Nanobody swaps against a Sphingobacteriaceae hemagglutinin, worked through one design at a time

The target is Hemagglutinin from Sphingobacteriaceae bacterium, and the sequence used here may be only one domain of it: MKKVFLPLLLLSGFVAKAQNTSKSYIDKYKDAAISIMHDYGIPASVTLAIAMHESGSGNSKLARQNNNQFGMKGRHSYKTYDSVLESFEDFARIISKRNLSDKFDSFDYKGWAKGIQRGGYASSGKWSSQVLSLIKKFSLNDLDEKPDDSQ
The binder is a nanobody, numbered straight along the chain, and its starting sequence was: EVQLQASGGGLVQAGGSLRLSCAASGRTDDIRRMAWFRQAPGKEREFVTAINVASGRTSYTDSVKGRFTISRDNAKNTVYLEMNSLKPEDTAVYYCATQEKFVPGRYFLESEFDYWGQGTQVTVSS

Here is the predicted structure of the unmutated complex.
Amino acid sequence: MKKVFLPLLLLSGFVAKAQNTSKSYIDKYKDAAISIMHDYGIPASVTLAIAMHESGSGNSKLARQNNNQFGMKGRHSYKTYDSVLESFEDFARIISKRNLSDKFDSFDYKGWAKGIQRGGYASSGKWSSQVLSLIKKFSLNDLDEKPDDSQ
Amino acid sequence: EVQLQASGGGLVQAGGSLRLSCAASGRTDDIRRMAWFRQAPGKEREFVTAINVASGRTSYTDSVKGRFTISRDNAKNTVYLEMNSLKPEDTAVYYCATQEKFVPGRYFLESEFDYWGQGTQVTVSS
């Protein structure tokens, strides 16, 4: 017997609740990512792709139980947030301390992904290429600001 | 609770400049964004500019880009609005406001701001 009590559309399951698709996750959180881009200079594509990568598009245990979409750790354990949106803003606040916006425009998603990885966000060199692959797969860079539109 | 005191308004000729200030007091630790709105006679209050407290990033409505500059003094919890190349259509009461909540996609809407100053009159003569 499957461990999912709901009809499984395309996903094998032990989850009793409906699972997120990558498309449904993007639709749900693209406005948060766009607001972060305006507020912090981080490309919306990068924020979404990292959230999708770290949370399995919101389906991971950490994402469901702790609202933690980015794998953010406190001193001894993963952080817990009151909402998914608060985890998005905490990610942006922490990344903004690295001053990457001085080096990269909000449309330079390749520079940002590599800069975030080099700043110690992840230990694996494959991490940034996996993030960039998600941006390409879902055309997430269409959400990013163009440099000449800020005139 | 937060209290906001706006000042610096006045009468100025077209092409002139003014500097507005807005000092925040009270429980200011949770302020995420500080903004200026304006209300011209007979019109609805409209967003002018904002600054994100954590990042320092700014945003502007199109009609003021290149002419207005928002800045913040972190030590004083005070924001400033430098207004240059003023036009008669800039005539309005200018209000400062603060936002404590992260509000995706709607950060510029006046309904999403928690605390408001009394406003300061800016009048630009033609």
């Amino acid at each position: 017997m499957k461990k999912v009590f709901l009809p499984l559309l395309l996903l094998s399951g032990f989850v009793a609740k409906a699972q997120n698709t990558s498309k449904s996750y993007i639709d749900k959180y693209k406005d948060a990512a766009i607001s972060i881009m305006h507020d912090y200079g981080i490309p919306a594509s990068v924020t979404l792709a990292i959230a999708m990568h770290e949370s399995g598009s919101g389906n991971s245990k950490l994402a469901r139980q702790n609202n933690n979409q980015f794998g953010m750790k406190g001193r001894h354990s993963y952080k817990t947030y009151d909402s998914v949106l608060e985890s998005f803003e905490d990610f942006a606040r922490i990344i903004s301390k690295r001053n990457l916006s001085d080096k990269f425009d909000s449309f330079d998603y390749k520079g940002w992904a590599k800069g975030i990885q080099r700043g110690g966000y992840a230990s694996s060199g494959k991490w940034s290429s996996q993030v960039l692959s998600l941006i390409k797969k879902f055309s997430l860079n269409d959400l990013d600001e163009k440099p000449d539109d800020s005139q | 609770e937060v209290q906001l005191q706006a000042s610096g308004g006045g009468l100025v000729q077209a092409g002139g400049s003014l500097r507005l200030s807005c000092a925040a007091s009270g429980r200011t630790d949770d302020i995420r964004r500080m903004a200026w709105f304006r209300q011209a006679p007979g019109k609805e209050r409209e967003f002018v500019t904002a600054i994100n407290v954590a990042s320092g990033r700014t945003s502007y409505t199109d009609s003021v880009k290149g002419r207005f500059t928002i800045s913040r003094d972190n030590a004083k919890n005070t924001v400033y609005l430098e207004m240059n190349s003023l036009k008669p259509e800039d005539t309005a009461v200018y209000y400062c406001a603060t936002q404590e909540k992260f509000v995706p996609g709607r950060y510029f809407l006046e309904s999403e701001f928690d605390y408001w100053g009394q406003g300061t009159q800016v009048t630009v003569s033609s």
Every structure and every verdict on binding below was computed, and none was measured in a lab.

The first design carried Arg33→Gln, a swap in CDR1 of the binder. The variant was predicted to bind about as strongly as the starting nanobody, so the start stayed the reference. Arg33 had formed a salt bridge with the target's Asp39. Gln33 has no charge but still made a hydrogen bond to Asp39, and the binder's neighboring Arg32 picked up a salt bridge with that same acid. Keeping a polar partner for Asp39 probably explains the tie.

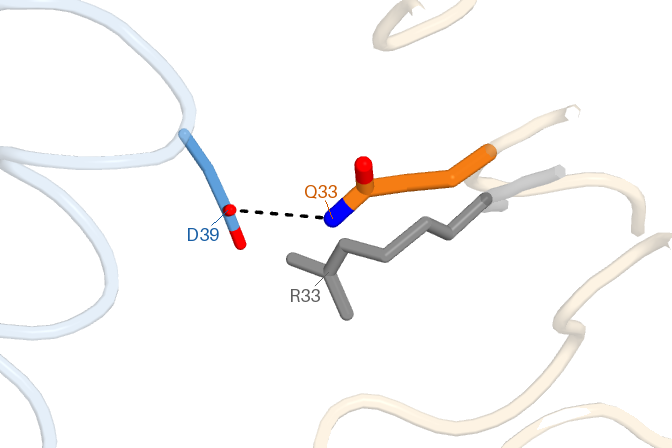
Close-up of Arg33→Gln beside target residue Asp39, with the old side chain in gray, the new one in orange and the target in blue. Dashes in these pictures mark polar contacts in a single prediction; a bond that most other predictions lack is treated as absent in the text.

The second design made two swaps in CDR3, Val103→Ala and Tyr107→Gly. Together they were predicted to weaken binding to the target, and the reference did not change. Val103 had only brushed the target's Ser35, and Tyr107 had only brushed His38. Neither replacement could be placed dependably in the model. Both swaps trim the side chain, Tyr107→Gly drastically, so lost bulk may be the cause, but the pair can't be split into separate contributions.

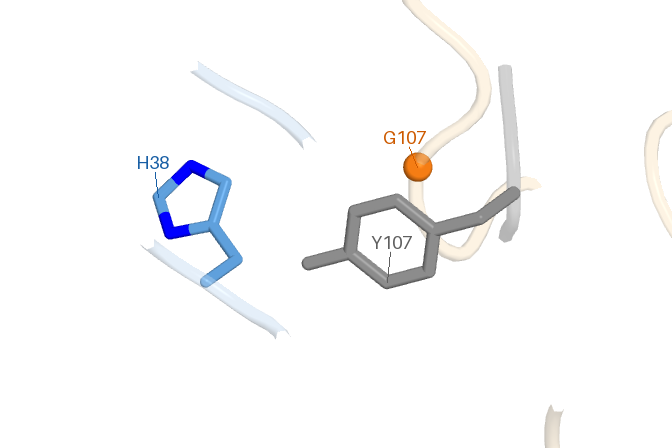
Close-up of Tyr107→Gly, with target residue His38.

The third design changed Ala54→Gly in CDR2. The modelled interaction between the target and this variant suffered, and the starting nanobody remained the reference. Ala54 had made only light contact with the target's Tyr40 and Arg93, and Gly54 had no reliable placement. The swap removes a single methyl group, which may have cost a little contact with Tyr40. Contacts that slight don't fully explain the result.

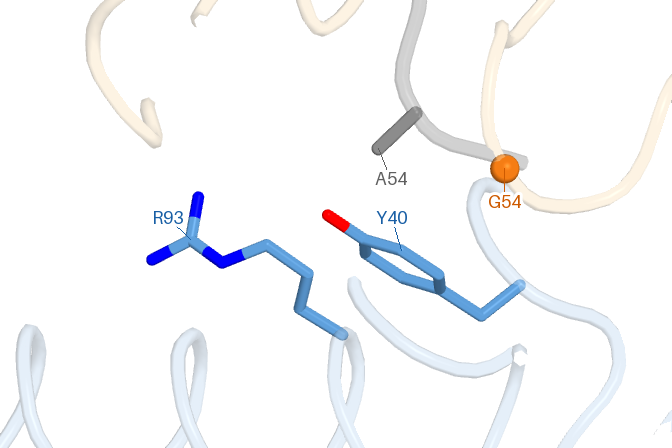
Close-up of Ala54→Gly, with target residues Tyr40 and Arg93.

The fourth design carried Pro104→Ile in CDR3. With this swap introduced, the predicted verdict for binding was improvement, and the design became the new reference. Pro104 had sat against the target's Ala32 and Leu85. Ile104 covered both and also reached Asp31 and Ser35. Elsewhere, the binder's Asn52 gained packing against Tyr40, while its Phe102 let go of Ala32. The likely reason is that a larger greasy side chain buries more of the nonpolar surface around Ala32 and Leu85.

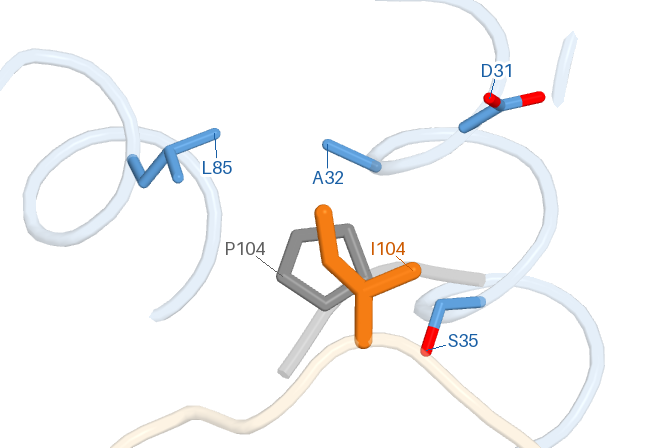
Close-up of Pro104→Ile, with target residues Asp31, Ala32, Ser35 and Leu85.

The fifth design, built on the Ile104 reference, changed Phe102→Ser in CDR3. With it, the binder was expected to grip the target far worse, and the swap was dropped. Phe102 had been packed against the target's Ile36 and Glu89. Ser102 had no trustworthy position in the model. Serine is small and polar, so it probably could not replace the broad nonpolar surface that phenylalanine had laid over Ile36.

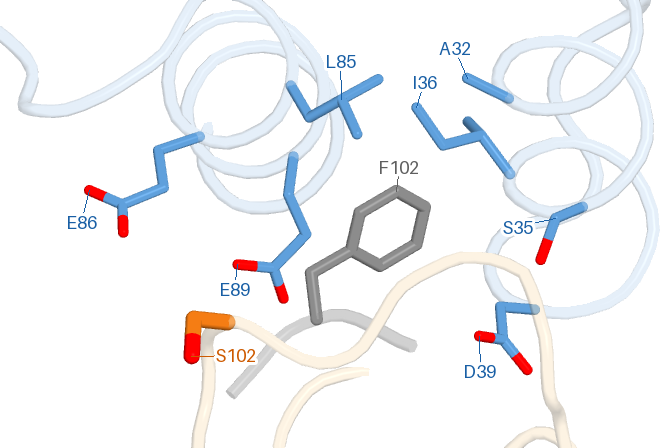
Close-up of Phe102→Ser laid onto the earlier design's pose, with target residues including Ser35, Ile36, Leu85 and Glu89.

The sixth design returned to position 104 with Ile104→Arg. Carrying it, the binder was predicted to be a much weaker one than the reference, which kept Ile104. That isoleucine had been nestled among the target's Asp31, Ala32, Ser35 and Leu85, and Arg104 could not be placed with any assurance. Asp31 might look like a partner for a positive charge, but arginine is a poor match for the nonpolar Ala32 and Leu85, and that mismatch probably dominated.

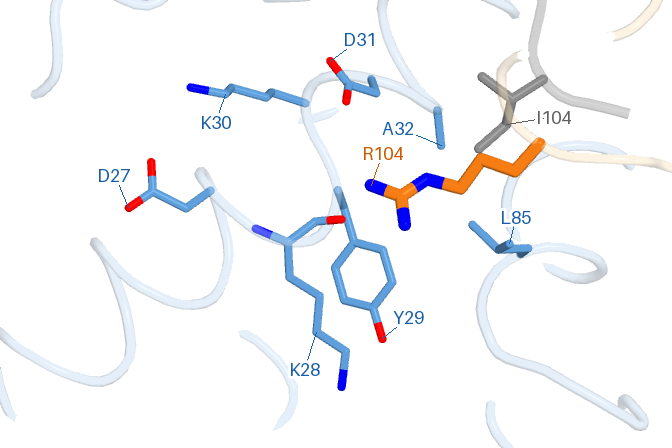
Close-up of Ile104→Arg laid onto the earlier design's pose, with target residues including Asp31, Ala32 and Leu85.

The seventh design returned to position 102 with Phe102→Leu. This variant was predicted to bind less strongly than the reference, so Phe102 stayed. The phenylalanine had touched both Ile36 and Glu89 on the target, whereas Leu102 kept only Glu89. Leucine is still nonpolar but smaller and without the aromatic ring, so the lost reach to Ile36 is a reasonable explanation. The predicted drop was smaller than the one for serine at the same position.

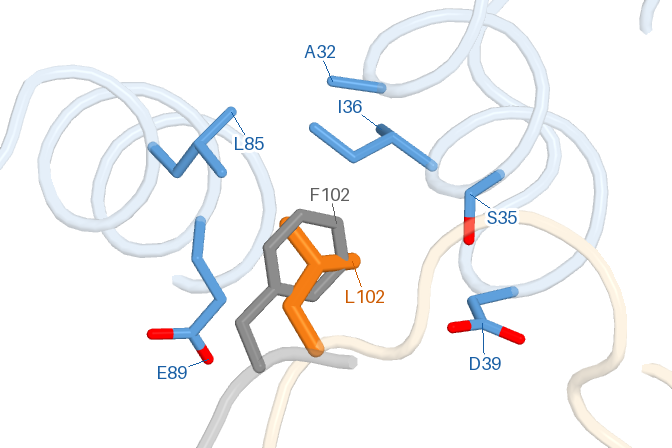
Close-up of Phe102→Leu, with target residues including Ser35, Ile36, Leu85 and Glu89.

The eighth design changed Arg106→Thr, also in CDR3. The swap was predicted to weaken binding to the target, and the reference held. Arg106 had made a hydrogen bond to the target's His38 and lain against both His38 and Gln151. Thr106 kept no lasting contact with the target, and the binder's Arg57 lost its packing against Gly41 as well. Threonine is much shorter than arginine, so it probably could not span the same distance.

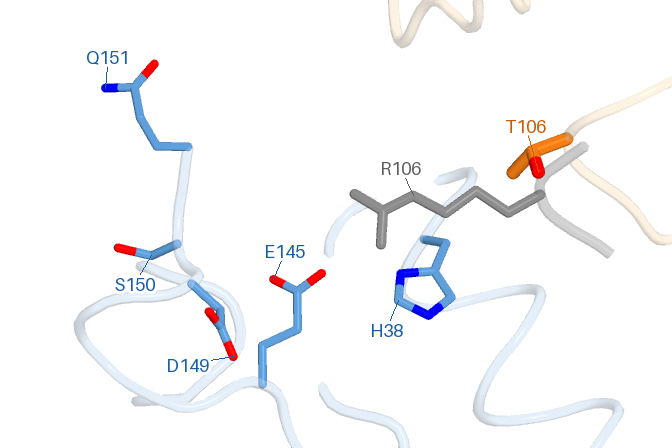
Close-up of Arg106→Thr, with target residues His38, Glu145, Asp149, Ser150 and Gln151.

The ninth design combined Arg33→Ser in CDR1 with Gly105→Leu in CDR3. The modelled interaction with the target suffered badly, and neither swap was kept. Arg33 had held its salt bridge with Asp39, and the backbone of Gly105 had hydrogen-bonded to Ser35. Neither new residue was placed dependably. Serine is short and uncharged, and leucine adds bulk where glycine had no side chain, so either could have done the damage. The pair doesn't show which.

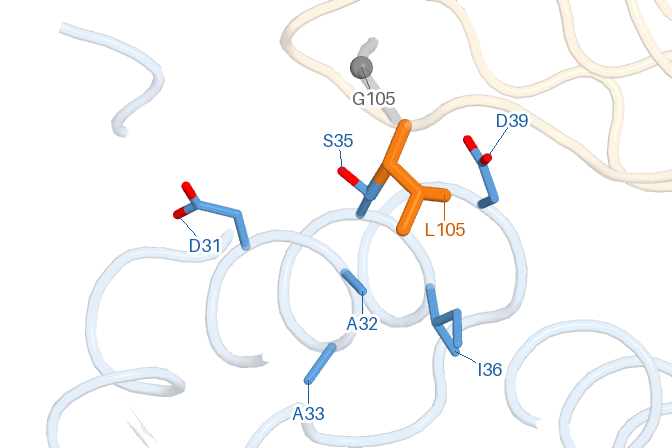
Close-up of Gly105→Leu, with target residues including Ala32, Ser35, Ile36 and Asp39.

The tenth design carried Arg32→Tyr in CDR1. With this swap introduced, the expected verdict for binding was improvement, and the reference now had Tyr32 alongside Ile104. Arg32 had packed against the target's Glu89 and formed a salt bridge with it, but it also sat near the like charge of the target's Arg93. Tyr32 instead made a hydrogen bond to Asp39 and packed against Asp39 and Tyr40. The binder's Phe108 gained contact with His38, while Asn52 lost Tyr40. Tyrosine's mix of aromatic surface and a polar hydroxyl probably suits this patch, and the swap also removes the repulsion from Arg93.

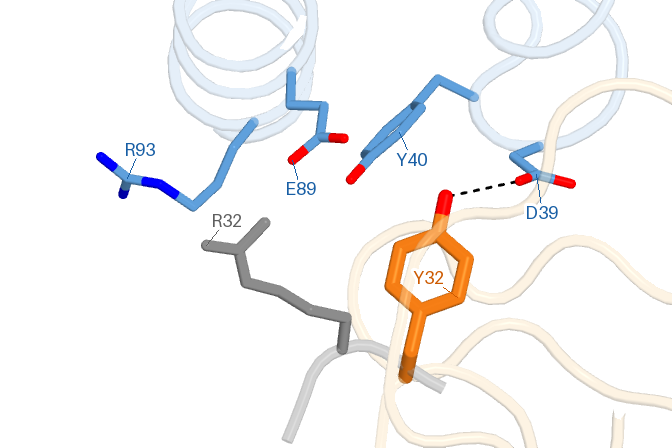
Close-up of Arg32→Tyr, with target residues Asp39, Tyr40, Glu89 and Arg93.

The eleventh design changed Ser55→Phe in CDR2. With it, the binder was predicted to grip the target far worse, so Ser55 stayed. The serine side chain had hydrogen-bonded to the backbone of the target's Asp39 and rested against Tyr40. Phe55 had no dependable placement. Phenylalanine can't make that side-chain hydrogen bond and is far bulkier, and either property may have been enough to spoil the fit.

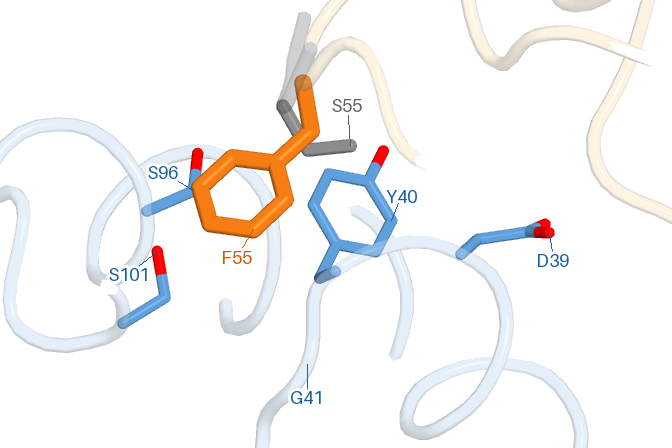
Close-up of Ser55→Phe, with target residues Asp39, Tyr40, Gly41, Ser96 and Ser101.

The twelfth design went back to position 32 with Tyr32→Phe. Carrying it, the binder was expected to be much weaker than the reference, and Tyr32 was retained. Phe32 still packed against Asp39 and Tyr40, and even reached Glu89, but the hydrogen bond to Asp39 was gone. Phe108 also lost His38. Because the two side chains differ only by a hydroxyl, the missing hydrogen bond is the likeliest reason, although the size of the drop is surprising.

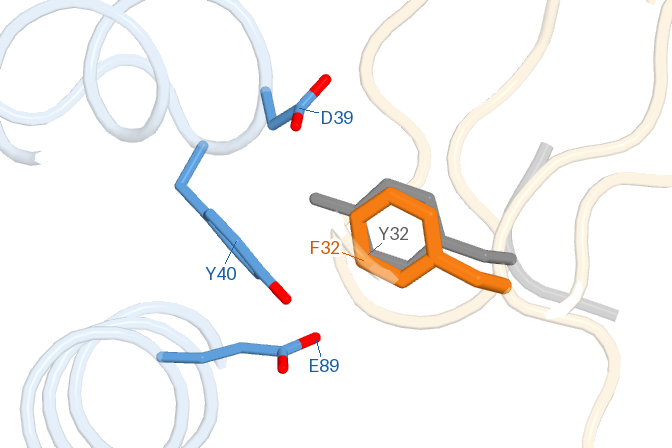
Close-up of Tyr32→Phe, with target residues Asp39, Tyr40 and Glu89.

The thirteenth design paired Arg33→Ile in CDR1 with Ile104→Val in CDR3. This variant was predicted to bind far less strongly than the reference, and both swaps were discarded. Arg33 had bridged to Asp39, and Ile104 had packed against Asp31, Ala32 and Leu85. Neither replacement settled reliably. Isoleucine can't offer Asp39 a charge or a hydrogen bond, while valine is only slightly smaller than isoleucine. That makes position 33 the natural suspect, but the pair doesn't prove it.

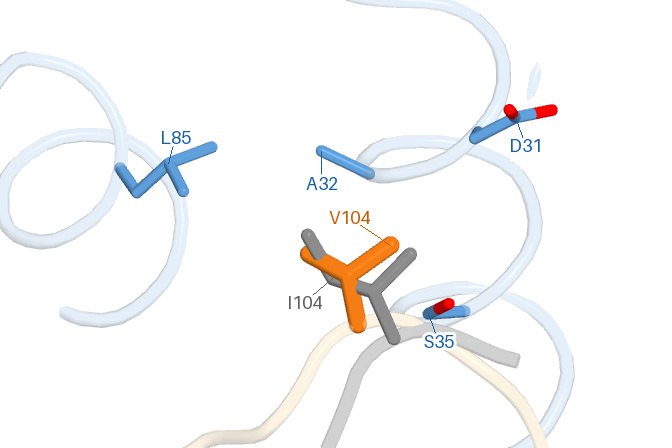
Close-up of Ile104→Val, with target residues Asp31, Ala32, Ser35 and Leu85.

The fourteenth design joined Asn52→Ile in CDR2 with Phe102→Leu in CDR3. Together they were predicted to strengthen binding to the target, and both entered the reference. Asn52 had only grazed Asp39, whereas Ile52 packed against it. Leu102 kept the phenylalanine's contacts with Ser35, Ile36 and Glu89, and its backbone added a hydrogen bond to Glu89. The binder's Lys101 also gained a salt bridge with Glu86. Phe102→Leu had looked unfavorable alone, before Tyr32 was present, so its effect may depend on its surroundings. The credit can't be divided between the two swaps.

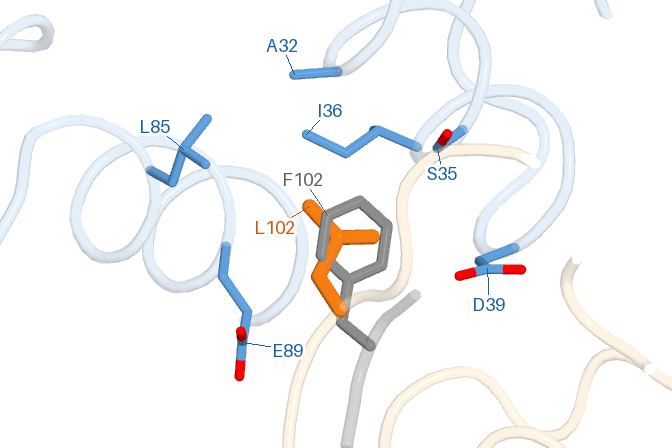
Close-up of Phe102→Leu, with target residues including Ser35, Ile36, Leu85 and Glu89.

The fifteenth design made two CDR2 swaps, Ser55→Asn and Arg57→Thr. The predicted interaction with the target suffered heavily, and the reference stood. Ser55 had hydrogen-bonded to the backbone of Asp39 and touched Tyr40. Arg57 had hydrogen-bonded to the backbone of His38 and packed against Asp39, Tyr40 and Gly41. Neither new side chain was reliably placed. Threonine is much shorter than arginine, which may explain part of the loss, but the two effects can't be separated.

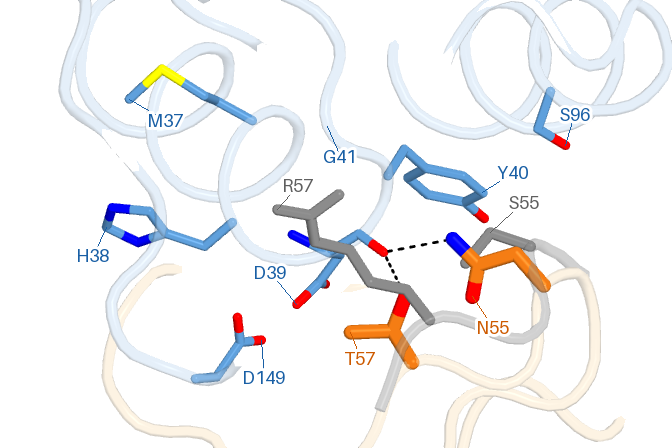
Close-up of Arg57→Thr and Ser55→Asn, with target residues including His38, Asp39, Tyr40 and Gly41.

That was the last trial. The best design overall was the fourteenth, carrying Arg32→Tyr, Asn52→Ile, Phe102→Leu and Pro104→Ile, and it was predicted to bind far better than the start: EVQLQASGGGLVQAGGSLRLSCAASGRTDDIYRMAWFRQAPGKEREFVTAIIVASGRTSYTDSVKGRFTISRDNAKNTVYLEMNSLKPEDTAVYYCATQEKLVIGRYFLESEFDYWGQGTQVTVSS

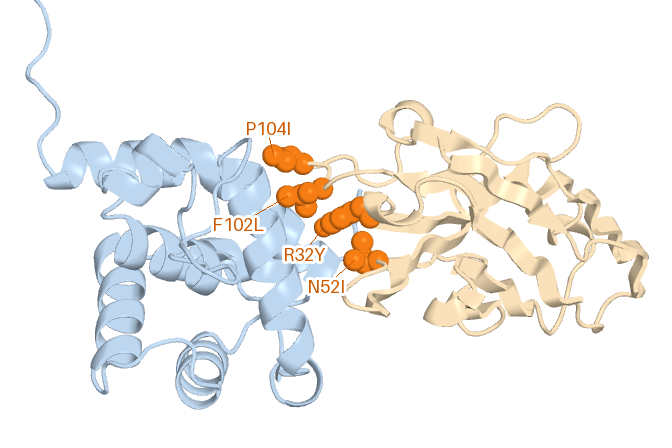
The whole final complex, with the target in pale blue, the binder in pale orange and the side chains that differ from the start as orange spheres.

What the predictions favor is a binder that meets two kinds of surface on this target. Around Asp39 and Tyr40, they favor polar side chains that can hydrogen-bond. Tyr32 did better than either arginine or phenylalanine there. Position 33 tolerated Arg or Gln, while Ser and Ile appeared only in failing pairs. Ser55 looks worth keeping, since Phe was predicted to be very costly and Asn failed alongside a change at Arg57. Arg57 itself was never tested alone.

Around Ala32, Ile36 and Leu85, the predictions favor nonpolar side chains from CDR3. Position 104 wants Ile over Pro, and certainly over Arg. Position 102 needs a sizeable nonpolar residue, with Ser a poor choice and the ranking of Phe against Leu apparently dependent on context. Ile52 is promising, but it was only seen arriving with Leu102.

At the edges, Arg106 is favored over Thr for reaching His38, and Ala54 over Gly. Trimming Val103 and Tyr107 together is best avoided, as is combining a bulky residue at Gly105 with the loss of Arg33, though neither pair shows which swap mattered.